# Mutating a helical minibinder against TsaB

The target was TsaB from Spiroplasma, the dimerization subunit of the tRNA threonylcarbamoyltransferase complex, and the binder was a 63-residue minibinder.

Target sequence: MYKLYLDSSGAILTIVVTKDDQVLASYSKPAFQKQTELALKTIDEILTKIKISLKEIDEVMITNGPGSYTGVRVAITFAKTLSVLNPRIKIFVINSLLLQAGLQKTISILSGYNNKSYLAVYDRGKEIITTQLVTEDAKQGIISDLQGYQVVSDFQDVDIVANFLVLQENAKDINKLEELQPLYLGDNFIN

Starting binder: GMTEVQLQRELLRVNFMEIQVESWLMNTGSGRRKAEFRAELKRIRARIRWVLEQLRKKAEKRQ

Co-folded model of the target and the binder:
Amino acid sequence: MYKLYLDSSGAILTIVVTKDDQVLASYSKPAFQKQTELALKTIDEILTKIKISLKEIDEVMITNGPGSYTGVRVAITFAKTLSVLNPRIKIFVINSLLLQAGLQKTISILSGYNNKSYLAVYDRGKEIITTQLVTEDAKQGIISDLQGYQVVSDFQDVDIVANFLVLQENAKDINKLEELQPLYLGDNFIN
Amino acid sequence: GMTEVQLQRELLRVNFMEIQVESWLMNTGSGRRKAEFRAELKRIRARIRWVLEQLRKKAEKRQ
Repeated sequence: MYKLYLDSSGAILTIVVTKDDQVLASYSKPAFQKQTELALKTIDEILTKIKISLKEIDEVMITNGPGSYTGVRVAITFAKTLSVLNPRIKIFVINSLLLQAGLQKTISILSGYNNKSYLAVYDRGKEIITTQLVTEDAKQGIISDLQGYQVVSDFQDVDIVANFLVLQENAKDINKLEELQPLYLGDNFIN
Repeated sequence: GMTEVQLQRELLRVNFMEIQVESWLMNTGSGRRKAEFRAELKRIRARIRWVLEQLRKKAEKRQ
């Protein structure tokens, strides 16, 4: 059972390949705004080194954002490409804030636009506050109101590879490719 | 031609290139550059169709 994990949504490109739950290869390094080119090169190098083809991948887990528009599209397109090559592939999705949190009690924060941040709160992979865009004042209010939660921002000091591996049961199983979309926040907003 | 593994890699490459050129097209204000990117997208999409057909042919020969 070959599983591939891909996060290309932010500044750090992370790729993990396992066989029977054993890590065969991992990569987690800054992409320097070249996520498409680096992802393609890195995936090719890893698969060549471990001597498997794209169609031999049995399960794929990706992040669908929030994050870089092009970076999220890379991961979604990669999963769709694998489904063309292996129609029996199982596809799993987690959002970037859950990946950052892992299984810990976490106020998970990613920088957004216009002095706002994407924020979610997780406890052992369970959503306490759903992902939403918050103002600086709302962010600080949530931080001050929640005791016992660590605050993690922009993947600082996060072992992304370890978090991918512990989140397998918390990922959404995608049964229809139409569901494989960038994260849509709708009107989720806290002043 | 191309081996099945080479075709699989080519499919990934052209799918990623489609994303990149679509991003450039969305972010340019130049009408000349828009026309160039639209032409490039046509070529990329033709290549995607060709690669998919080659993969289909390889699958039929194995049966």

The site was largely helical. The binder's first helix lay across a mostly nonpolar patch that included target residues L40, L54, V74, F78 and L85, bordered by threonines and the charged D44, K55 and R73. All structures and binding changes came from computer prediction, with nothing measured in the lab. Each round mutated the best design so far, called the parent, and was judged against it.

## Round 1: L11→N

Binder L11, which rested against target T81 and L85, became asparagine. When it came to predicted binding, the variant fared far worse. It could not be placed reliably on the target, probably because a short, polar amide is a poor substitute for leucine's hydrocarbon surface.

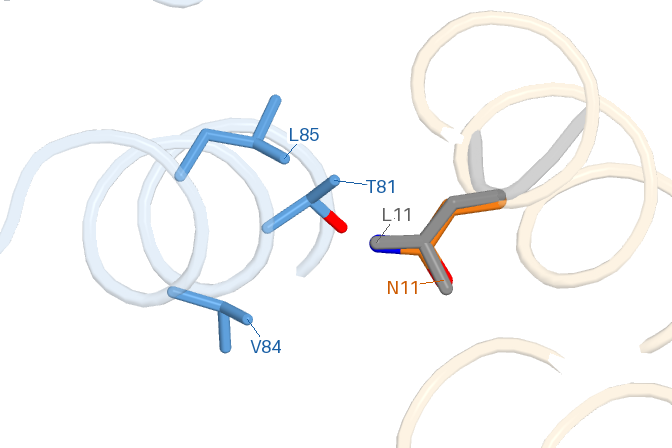
L11→N, with the old side chain in gray, the new one in orange, and target T81, V84 and L85 in blue. Throughout, dashed lines are the polar contacts of just the one model drawn; some don't hold up in repeat predictions, and the text doesn't count them.

## Round 2: I19→G

Glycine replaced binder I19, which touched target R73, V74 and T77. For this binder, the mutation greatly hindered modelled binding, and no dependable complex emerged. Glycine removes the side chain and tends to loosen helices, so either effect could have been responsible.

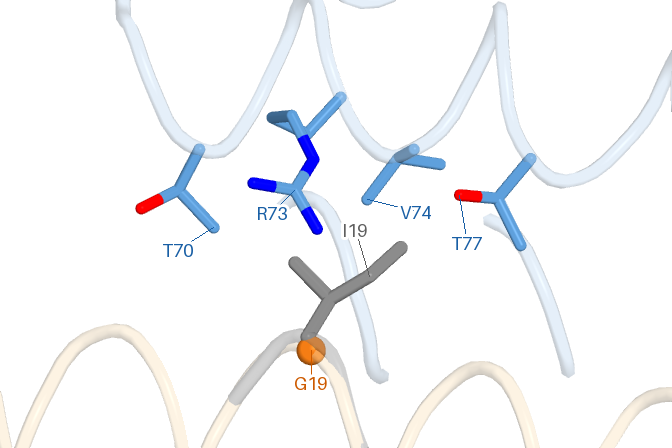
I19→G laid onto the parent's pose, beside target T70, R73, V74 and T77.

## Round 3: L11→P

Binder L11, the neighbour of target T81 and L85, was changed to proline. The model said this severely weakened the interface, leaving the binder's position uncertain. Proline cannot donate a backbone hydrogen bond and likely distorted the binding helix.

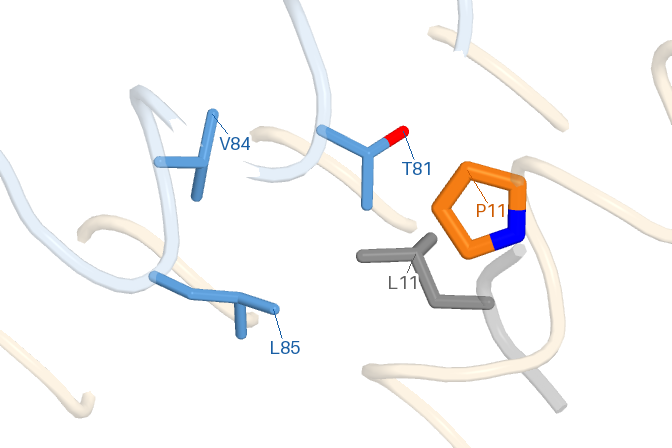
L11→P near target T81, V84 and L85.

## Round 4: L12→A

Binder L12, nestled among target L40, L54, F78 and T81, was shortened to alanine. As a result, predicted affinity fell sharply. No trustworthy arrangement was found, but a lone methyl group would presumably leave this hydrophobic hollow underfilled.

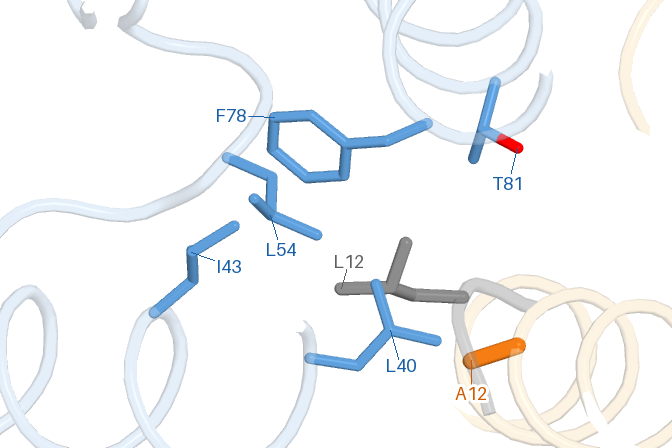
L12→A among target L40, I43, L54, F78 and T81.

## Round 5: R13→L

Leucine took the place of binder R13, which leaned on target L40. Computed binding got much worse, and the new contacts could not be established. The old contact does not explain this, since leucine would seem a reasonable partner for another leucine.

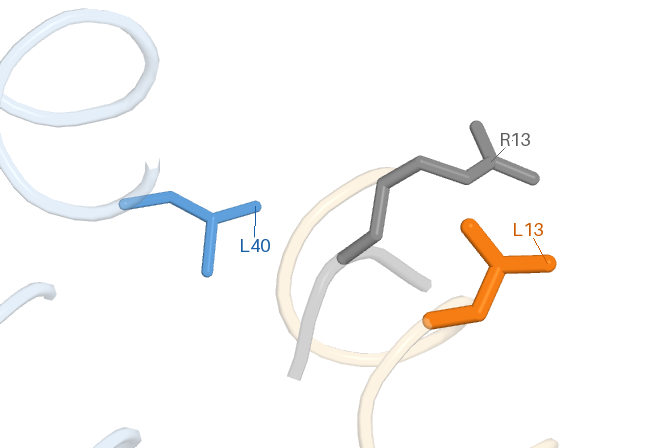
R13→L beside target L40.

## Round 6: E22→Y

Binder E22, which formed a salt bridge with target R73, became tyrosine. The swap badly hindered predicted binding, with no convincing fit between the chains. A bulky neutral ring probably could not make up for the lost attraction between opposite charges.

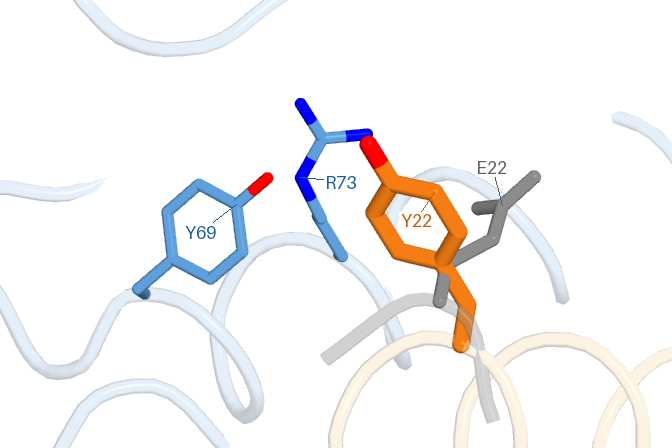
E22→Y near target Y69 and R73.

## Round 7: L12→M

Methionine replaced binder L12 in the hollow formed by target L40, L54, F78 and T81. According to the model, the interface became far weaker. M12 kept the other partners but missed target L54, while binder L11 lost target L85 and binder R13 lost target L40. The unbranched chain may have seated the helix differently, suggesting that shape mattered as well as hydrophobicity.

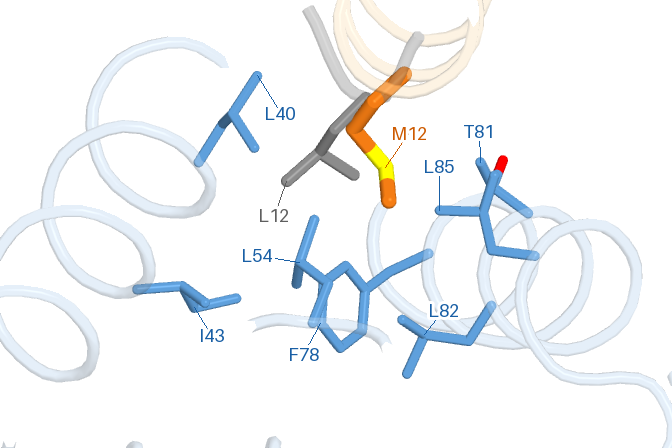
L12→M among target residues including L40, L54, F78, T81 and L85.

## Round 8: L11→F

Binder L11, lying against target T81 and L85, was enlarged to phenylalanine. Predicted affinity roughly held, and the parent was retained. The ring kept both partners and reached target V84, but binder N15 lost its contact with target T77 and its hydrogen bond to T81. The gain and the losses may have cancelled.

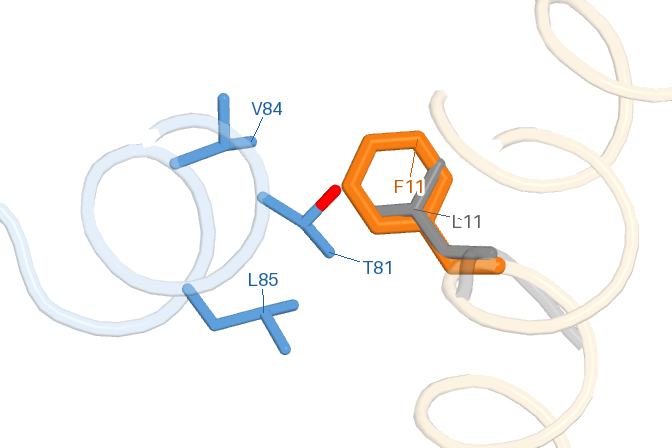
L11→F against target T81, V84 and L85.

## Round 9: F16→Y

Binder F16, surrounded by target T36, A39, L40, V74, T77 and F78, became tyrosine. Modelled binding got far worse, and the bound arrangement was left in doubt. Tyrosine adds only a hydroxyl, but this pocket may have lacked the room or the hydrogen-bond partner to accept it.

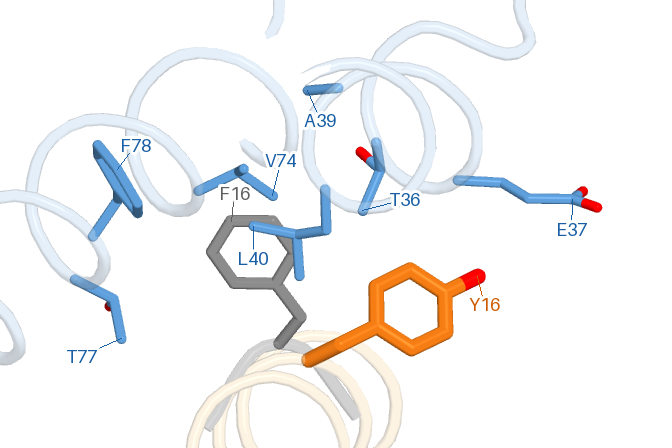
F16→Y among target residues including T36, A39, L40, V74, T77 and F78.

## Round 10: L12→K

Lysine was substituted for binder L12, which contacted target L40, L54, F78 and T81. This strongly hindered predicted binding, and the model could not settle on a placement. Burying a positive charge among nonpolar side chains was the likely cost.

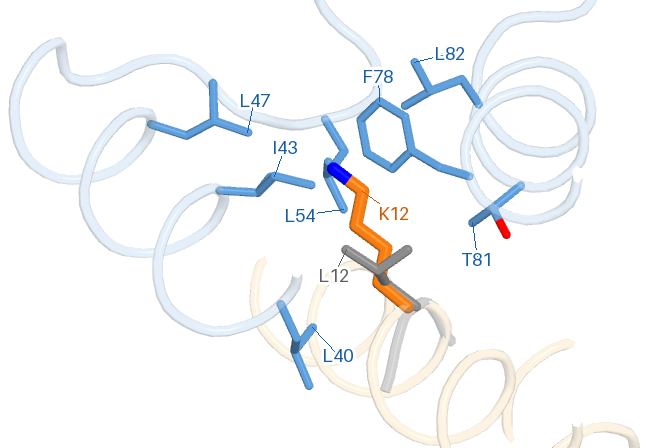
L12→K laid onto the parent's pose, among target residues including L40, L54, F78 and T81.

## Round 11: R9→L

Binder R9, which made a salt bridge with target D44 and a hydrogen bond to target T48, became leucine. The model reported a much weaker interface with no reliable geometry. Leucine's side chain can make neither interaction, so the binder probably lost a polar anchor.

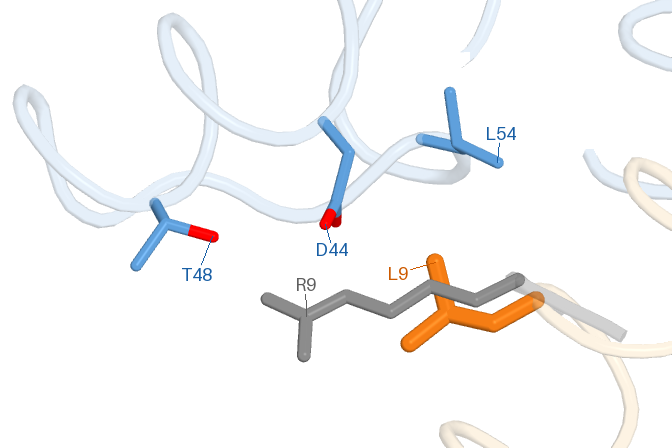
R9→L near target D44, T48 and L54.

## Round 12: L12→Q

Binder L12, enclosed by target L40, L54, F78 and T81, was changed to glutamine. Expected affinity dropped steeply, and no contacts could be assigned with confidence. Even an uncharged polar group seemed unsuited to this hollow.

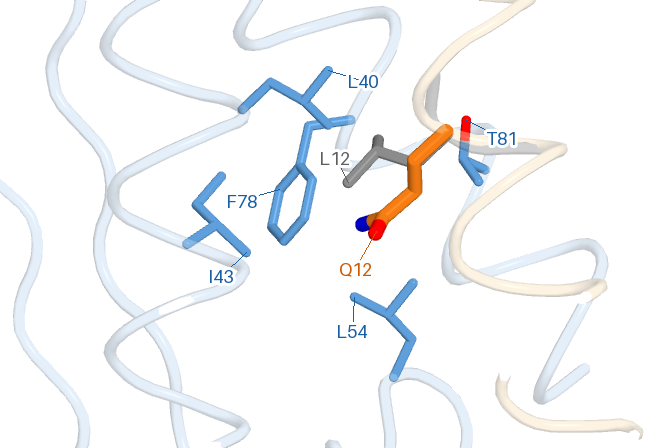
L12→Q laid onto the parent's pose, among target L40, I43, L54, F78 and T81.

## Round 13: M26→E

The parent was still the starting design when binder M26, which touched target Y69, became glutamate. Predicted binding got better, and this variant became the parent.

E26 traded the Y69 contact for a salt bridge with target R73, already the partner of binder E22. Farther away, binder Q8 gained a hydrogen bond to the backbone of target K55. Arginine can engage more than one carboxylate, so the added charge plausibly secured this end of the helix.

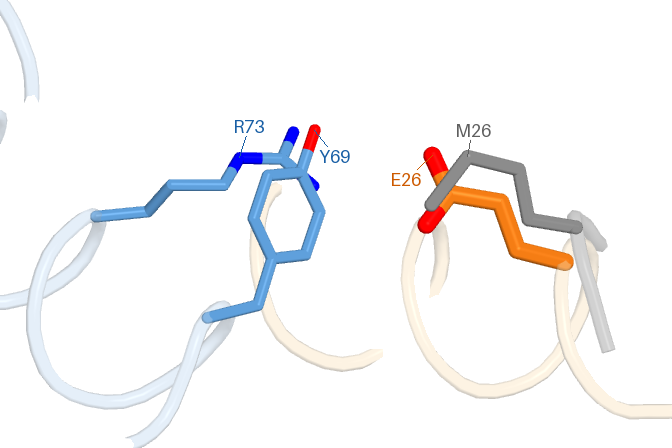
M26→E beside target Y69 and R73.

## Round 14: F16→Y

With E26 in place, tyrosine again replaced binder F16, which still sat among target T36, A39, L40, V74, T77 and F78. For this binder too, the mutation severely hindered modelled binding and gave no credible complex. Similar results in both parents suggested that the difficulty lay in the pocket itself.

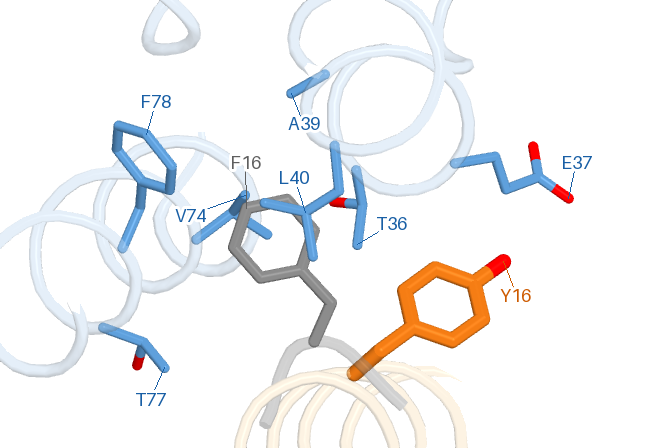
F16→Y with surrounding target residues including T36, L40, V74 and F78.

## Round 15: L11→T

Threonine replaced binder L11, still in contact with target T81 and L85. The model said the interface weakened greatly, and it could not position the binder with any certainty. Threonine is smaller, more polar and less suited to helices than leucine or phenylalanine, and any of these differences may have contributed.

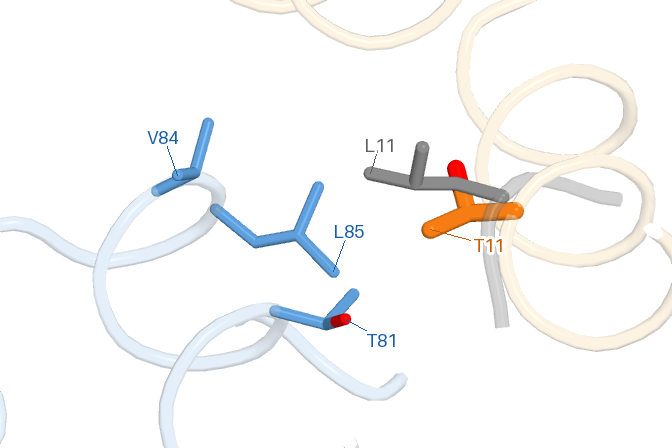
L11→T near target T81, V84 and L85.

## Round 16: I19→V

Binder I19, which in this parent touched target R73 and T77, was trimmed to valine. As a result, predicted affinity increased, and the mutation was kept.

V19 held the same partners, while binder R9 gained packing against target D44. A slightly smaller side chain may have let the helix settle more comfortably while preserving contact that glycine could not supply. The local contacts alone do not explain the gain.

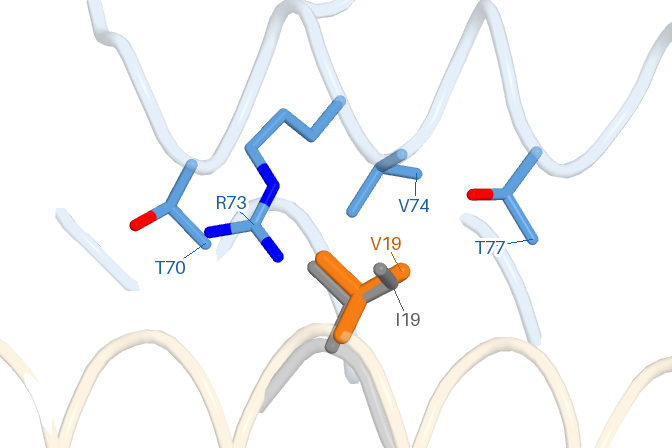
I19→V beside target T70, R73, V74 and T77.

## The resulting design

The best design carried I19→V/M26→E. Its interface was modelled with confidence, and its predicted binding was far better than that of the starting binder.

Final binder: GMTEVQLQRELLRVNFMEVQVESWLENTGSGRRKAEFRAELKRIRARIRWVLEQLRKKAEKRQ

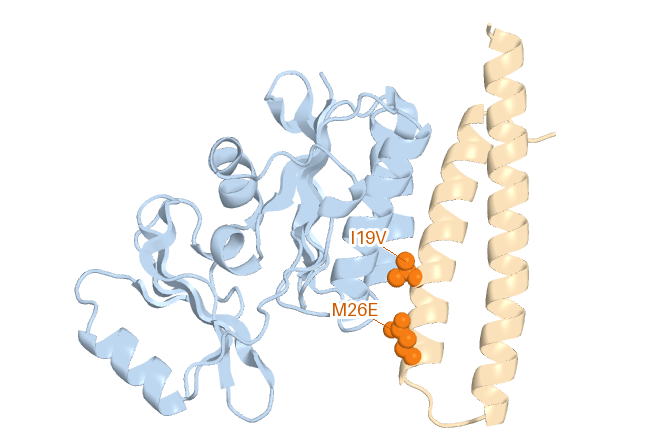
The final complex, with the target in pale blue, the binder in pale orange, and the mutated side chains V19 and E26 as orange spheres.

## What this target wants from a binder

The predictions favored a helix with a closely fitted hydrophobic face at binder positions 11, 12, 16 and 19. Position 12 preferred leucine to smaller, polar, charged or unbranched replacements, and position 16 preferred phenylalanine to tyrosine. Position 11 accepted either leucine or phenylalanine, both large and nonpolar. At position 19, valine did better than isoleucine, and glycine did far worse.

Around that face, the predictions favored complementary charges: binder R9 opposite target D44, and binder E22 and E26 opposite target R73. Arginine was also preferred to leucine at binder position 13, for unclear reasons. In the final model, binder E4 paired with target K55, and binder Q8, N15, Q20 and S23 supplied hydrogen bonds, although none of these positions was varied.

The changes to avoid, on these predictions, were polar groups in the hydrophobic face, glycine or proline in the binding helix, and neutral replacements for its salt-bridging residues at positions 9 and 22.